The target was tRNA (guanosine(18)-2'-O)-methyltransferase from Fulvivirga.

Target sequence: MDRTSVRLLNFFAEYVTDHKKVLVEKVLSQRTRHLTLVLEDIYQPQNASAVVRTCEGFGLQDLHVIEGRHHYELNPRVVHGASKWIDIIKYSGRPNNTATCYNHLREKDYTILATSPESNGLSIYDVDVKDKIALVFGTEKYGITDYAKQHADGLVTIPMYGFTESYNISVSAAICTSILAQKLFTSDVKWELSNDEKLKLKLEWYRKVVHRSEILEKEFLKSLDED

Starting nanobody: EVQLQESGGGLVQAGGSLRLSCAASGRTFSIKHMGWFRQAPGKEREFVAEILWSDGSTYYADSVKGRFTISRDNAKNTVYLQMNSLKPEDTAVYYCAAKSWESQPKRYWGQGTQVTVSS

Predicted starting complex, target first:
């Protein structure tokens, strides 16, 4: 993080209560990019909102959203609370948005695991968390696309013991996240954010909690230029 | 387990070409993807290219697209990276990586080969 950004962070800190500073530090210490979720072609805002809240609550900083053929963009008003604190990466406007997302994930060194009801998939309980993981979820009715399945690194399943063959997507995401987050947080894997990542997020979050932060930032930056 | 051995690195002038090779040995039947990453001094390791073993689909980082070509020889369990129009910015240690699936996904790394592009 550059010197101006560090000075800005220290400036905003003067406007944040000690209680809030302690809370922000605690949440940052529990954030990870080692595990991330991918939603392919989600049509229903309530499902998207539930997954955003699941990500935020488990400390997953990134959520990837792949736009489908008959697009309904993720509505910020539907996810407004939890979306304030996590990064939602949307993939739209390309011939194959799933391919674009997968390329981005590969550039960030993720193992891509697609959820599927197929009996030959690896049980979510047996997934190794040593490498970074991106879990891909599709719609309840159509599942993930054939491209998403074929180009994933592997398939995972939630074991089912009844007549039910699949869960609602938000339930599936919560189950899978709960299992893998527990494994990750109790492991010796270095899942924490780097110090540079924490500082960047702290600055972003302080901007969101400081009243009239846009005005204060402009005035602060002006004062630096005059020095 | 899977072992990876890179070769083909070296010193080359800007605008020149190099071809890297990576041979896999050991439990190679489980390999699903092979590819290349690179790491310049003081920088994080970054993705370069990957090829899927099943259908030959390829992926490239934007910084190398159009200049680098990844290919494979399934019979030899070998992946190649043809690097054309090399720039000083391409200078790095190039690492071969393999992603395998037997009971779960697993990733293996080679030792690395140095590529140096002089201006």

All structures and binding effects described here were computed rather than measured.

## Variant 1: positions 57, 59, 105

With glycine in place of Ser57, glutamate in place of Tyr59 and serine in place of Pro105, the binder showed a predicted loss in affinity against the parent sequence, here the starting nanobody. Glycine in CDR2 and losing proline from CDR3 may have loosened both loops, but neither design had a reliable pose to supply contacts.

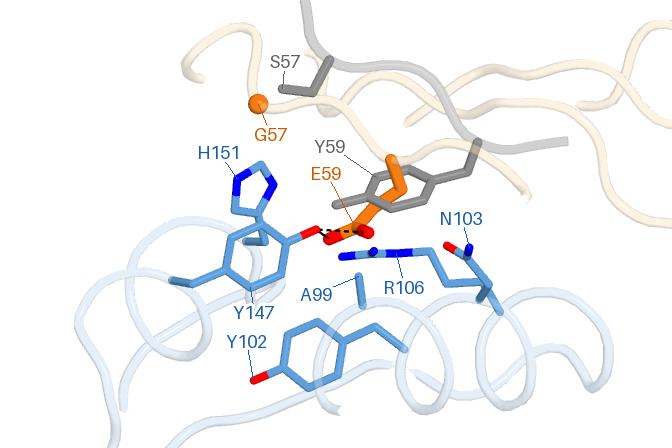
Binder Glu59 and Gly57 with target Asn103, Arg106 and Tyr147; old side chains are gray, new ones orange and target residues blue. Each close-up shows one of several predicted models, with close polar atoms joined by dashes; the text follows the consensus of the predictions, so the two can differ.

## Variant 2: positions 33, 52, 57

Given leucine in place of His33, aspartate in place of Leu52 and glycine in place of Ser57, the binder ranked below the parent sequence in predicted binding. CDR1 gained a hydrophobic side chain and CDR2 traded one for a charge, but the pose remained uncertain.

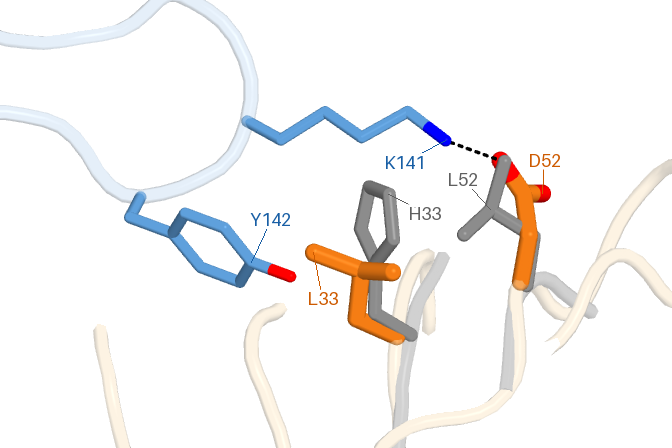
Binder Leu33 and Asp52 with target Lys141 and Tyr142, the old binder superposed on the new pose.

## Variant 3: positions 59, 103, 107

In the variant with asparagine in place of Tyr59, asparagine in place of Ser103 and tyrosine in place of Arg107, modelled recognition was poorer than in the parent sequence. CDR2 lost a ring and CDR3 a positive charge; no dependable contacts showed which mattered.

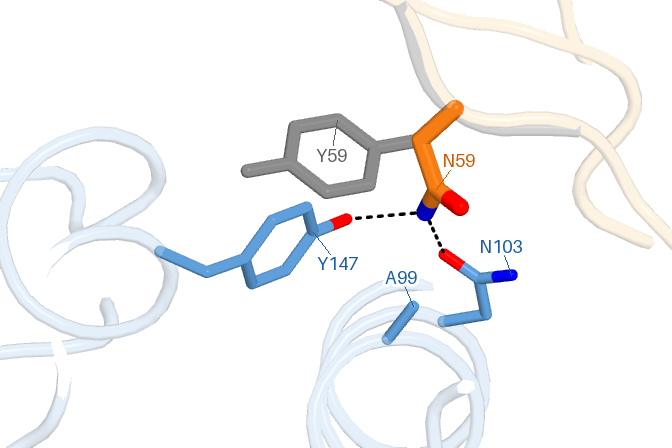
Binder Asn59 with target Ala99, Asn103 and Tyr147, the old binder superposed on the new pose.

## Variant 4: positions 32, 99, 103

Leucine in place of Lys32, isoleucine in place of Lys99 and arginine in place of Ser103 produced looser predicted binding than the parent sequence. Hydrocarbon side chains in CDR1 and CDR3 could not form the salt bridges open to lysine, though without a settled pose that explanation was conjecture.

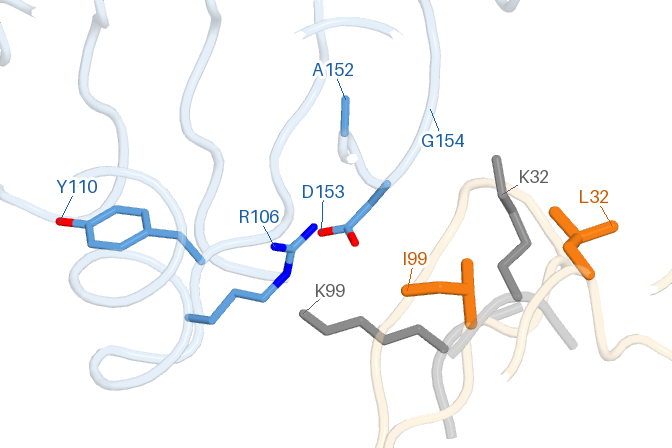
Binder Ile99 and Leu32 with target Arg106, Tyr110 and Asp153.

## Variant 5: positions 101, 104, 107

After receiving threonine in place of Trp101, isoleucine in place of Gln104 and histidine in place of Arg107, the binder lost computed affinity relative to the parent sequence. CDR3 gave up a broad aromatic surface, an amide and a charge together. The placement was too doubtful to apportion the cost.

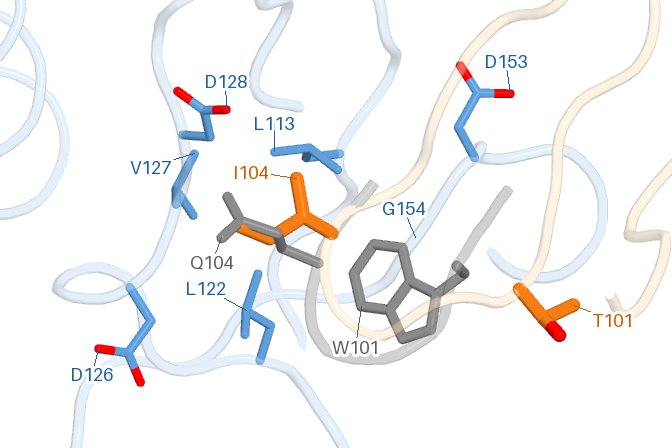
Binder Ile104 and Thr101 with target Leu113, Leu122 and Asp126.

## Variant 6: positions 52, 59, 105

With phenylalanine in place of both Leu52 and Tyr59, and leucine in place of Pro105, the nanobody was predicted to rank below the parent sequence. Making CDR2 and CDR3 greasier brought no well-defined binding mode.

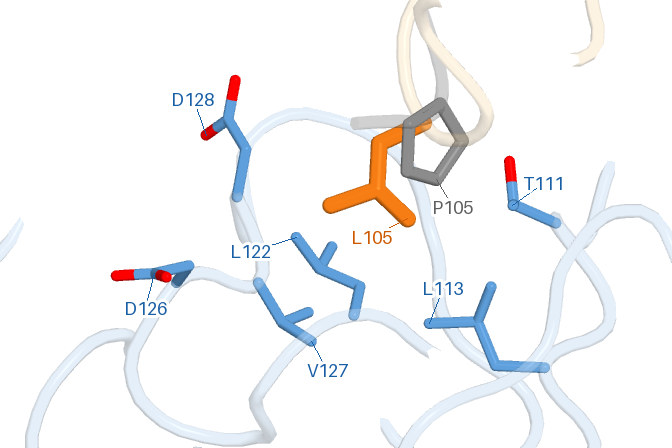
Binder Leu105 with target Thr111, Leu113 and Val127.

## Variant 7: positions 32, 55, 59

In the variant carrying alanine in place of Lys32, asparagine in place of Asp55 and phenylalanine in place of Tyr59, predicted recognition fell short of the parent sequence. CDR1 and CDR2 each lost a charge, and position 59 its hydroxyl. Their partners, if any, could not be assigned.

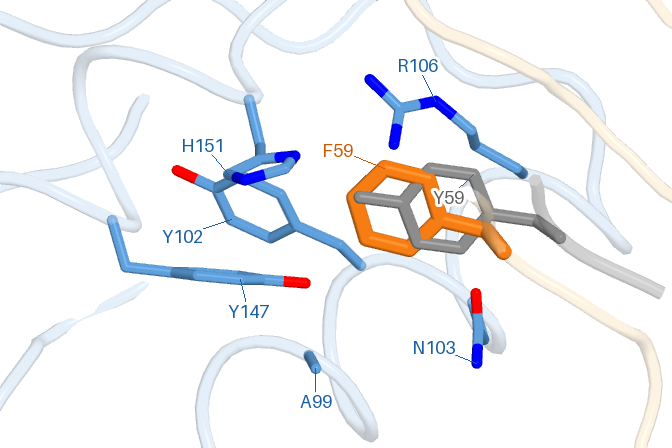
Binder Phe59 with target Tyr102, Asn103 and Arg106.

## Variant 8: positions 57, 59, 107

Threonine in place of Ser57, glutamate in place of Tyr59 and lysine in place of Arg107 gave weaker modelled binding than the parent sequence. Exchanging a CDR2 ring for an acid was the least conservative substitution, but no trustworthy pose tied the loss to it.

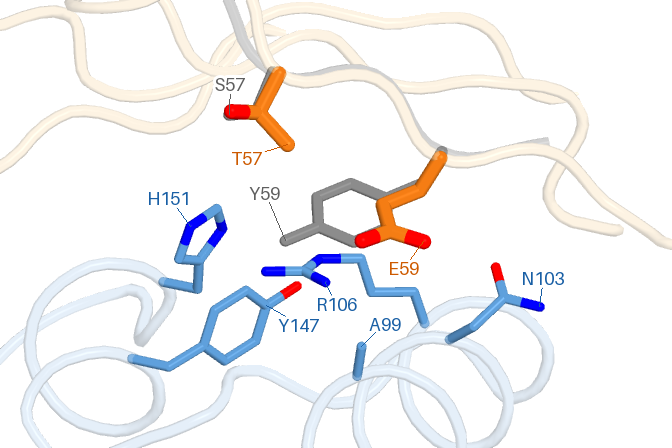
Binder Glu59 and Thr57 with target Asn103, Tyr147 and His151.

## Variant 9: positions 59, 99, 103

After taking threonine in place of Tyr59, glutamate in place of Lys99 and lysine in place of Ser103, the binder had lower expected affinity than the parent sequence. CDR2 lost bulk and the charges of CDR3 were rearranged, with the interface still unresolved.

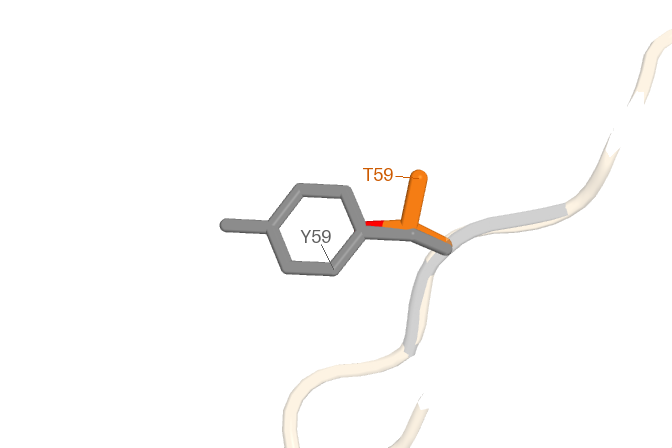
Binder Thr59, the old binder superposed on the new pose, with no target residue near enough to draw.

## Variant 10: positions 50, 104, 105

With alanine in place of Glu50, lysine in place of Gln104 and methionine in place of Pro105, the binder fell below the parent sequence in computed binding. CDR2 lost an acid, while CDR3 became more positive and probably more flexible. No firm contacts explained the result.

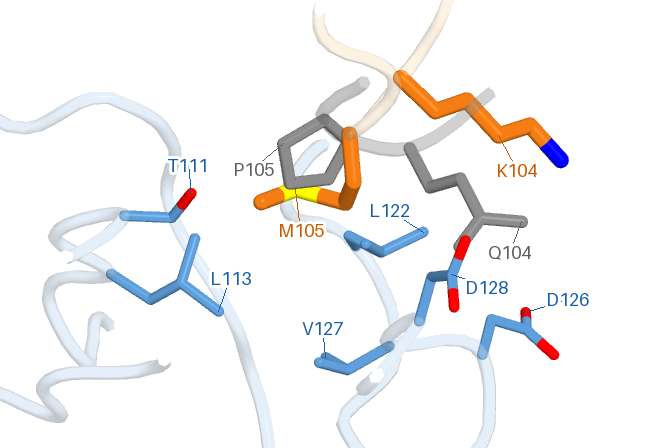
Binder Met105 and Lys104 with target Thr111, Asp126 and Asp128.

## Variant 11: positions 32, 57, 107

In the variant with phenylalanine in place of Lys32, aspartate in place of Ser57 and asparagine in place of Arg107, recognition was predicted to be worse than in the parent sequence. Every CDR shifted toward negative charge without yielding a credible pose. The starting nanobody remained the parent sequence.

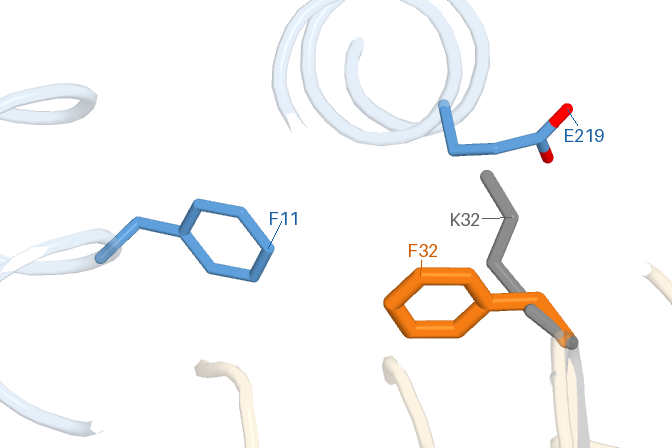
Binder Phe32 with target Phe11 and Glu219, the old binder superposed on the new pose.

## Variant 12: positions 33, 103, 106

Arginine in place of His33, arginine in place of Ser103 and serine in place of Lys106 produced far tighter predicted binding than the parent sequence, and a defined pose where there had been none.

Arg33, in CDR1, formed a salt bridge with target Asp153 and a hydrogen bond to the backbone of target Tyr110, a job suited to arginine's reach and many donors. It also lay against target Arg106 despite their like charges, which the nearby acid may have offset. In CDR3, Arg103 only grazed target Leu122, and Ser106 made no lasting contact. Arg33 was therefore the likeliest contributor, although no variant isolated it. All three substitutions were carried forward.

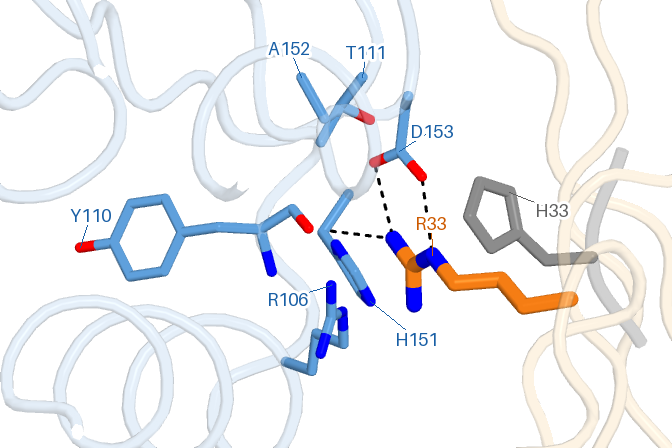
Binder Arg33 with target Arg106, Tyr110 and Asp153.

## Variant 13: positions 33, 59, 99

After receiving serine in place of Arg33, phenylalanine in place of Tyr59 and glutamate in place of Lys99, the binder showed a large predicted loss in affinity against the new parent sequence, and could no longer be placed reliably.

Serine lacked the length and charge with which Arg33 had reached target Asp153. In CDR3, Lys99 had formed a salt bridge with target Asp131, hydrogen-bonded to target Thr111 and rested against both Thr111 and Asp153, so glutamate there was probably repelled. Phenylalanine kept the ring that Tyr59 had laid against target Asn103 and Arg106, making it chemically the mildest change, though the effects could not be separated. None was kept.

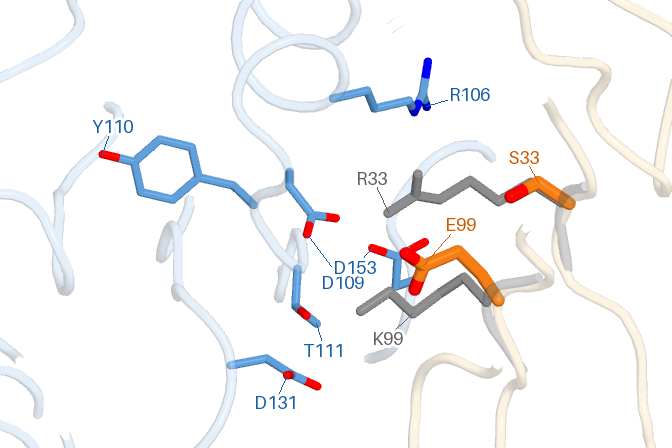
Binder Glu99 and Ser33 with target Thr111, Asp131 and Asp153, the variant superposed on the earlier design's pose.

## Variant 14: positions 57, 102, 103

With glutamate in place of Ser57, aspartate in place of Glu102 and valine in place of Arg103, the binder ranked above the parent sequence in predicted binding.

In CDR2, Ser57 had merely brushed target His151, whereas the longer Glu57 hydrogen-bonded to target Tyr147. Nearby, the unchanged binder Tyr59 now hydrogen-bonded to target Glu107. In CDR3, neither acid at 102 held a steady contact, and Val103 skimmed target Leu122 as arginine had. The new bonds from CDR2 plausibly explained the gain, but the credit belonged to the set. This variant became the parent sequence.

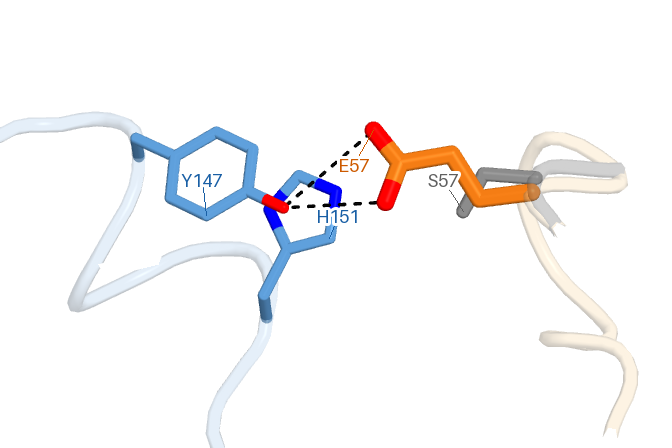
Binder Glu57 with target Tyr147 and His151.

## Variant 15: positions 33, 59, 101

In the variant with tyrosine in place of Arg33, tryptophan in place of Tyr59 and lysine in place of Trp101, modelled recognition was far poorer than in the parent sequence, and the pose became uncertain.

Neutral tyrosine could not replace the salt bridge from Arg33 to target Asp153. Tryptophan at 59 may have fitted badly where tyrosine had met target Asn103 and Glu107. Binder Trp101 had covered target Leu113, Leu122, Asp153 and Gly154, a partly hydrophobic patch that a slender, charged lysine probably suited less well. Any of these could have contributed, and the parent sequence stood.

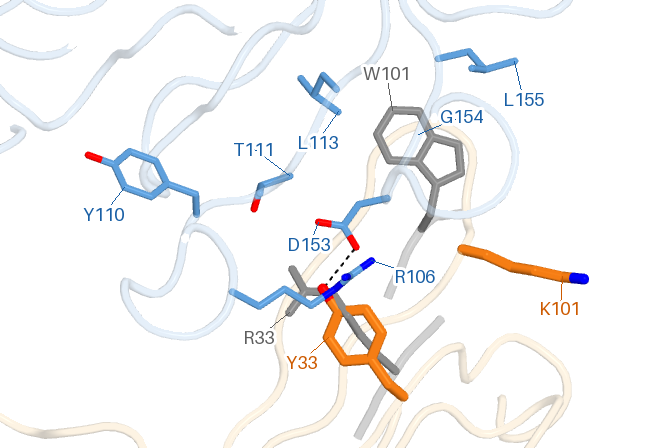
Binder Tyr33 and Lys101 with target Arg106, Leu113 and Asp153.

## The final design and what the target favors

The best design was variant 12 extended by the substitutions of variant 14. It differed from the start by Arg33, Glu57, Asp102, Val103 and Ser106, and was predicted to bind far better, through a confidently modelled interface.

Final sequence: EVQLQESGGGLVQAGGSLRLSCAASGRTFSIKRMGWFRQAPGKEREFVAEILWSDGETYYADSVKGRFTISRDNAKNTVYLQMNSLKPEDTAVYYCAAKSWDVQPSRYWGQGTQVTVSS

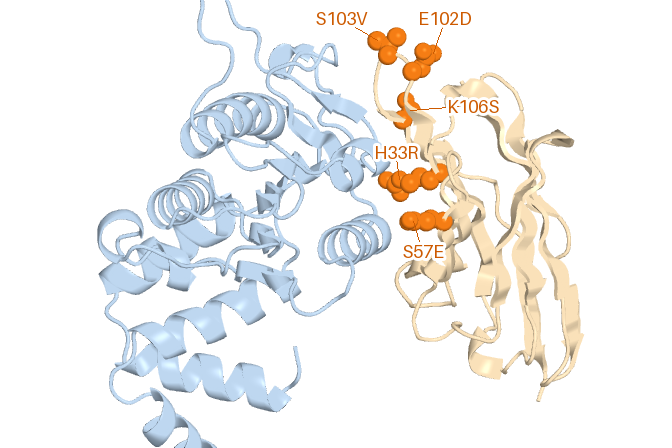
The whole final complex, target pale blue and binder pale orange, with side chains that differ from the start as orange spheres.

The predictions favored long, positive binder side chains facing the target's aspartates: Arg33 with Asp153, Lys99 with Asp131 and Arg107 with Asp109, with Lys32 also resting on Asp153. In CDR3, the favored design kept a broad aromatic, Trp101, over target Leu113 and Leu122. Its Gln104 amide bonded to the backbone of target Asp126 and Asp128, and its Pro105 sat against target Thr111.

Toward the target's helices, the predictions favored an acidic CDR2. Binder Glu50 paired with target Arg106, while Asp55 and Glu57 hydrogen-bonded to target His151 and Tyr147, respectively. Binder Leu52, Tyr59 and framework Phe47 supplied the surrounding packing. Binder positions 102, 103 and 106 contributed little direct contact.

The combinations most disfavored removed Arg33 while either reversing the charge at 99 or putting lysine in place of Trp101. Every variant that replaced Tyr59 also lost predicted affinity. Because substitutions always came in threes, these preferences remained inferences, but they pointed toward keeping the basic and aromatic core intact and adding polar contacts at its edge.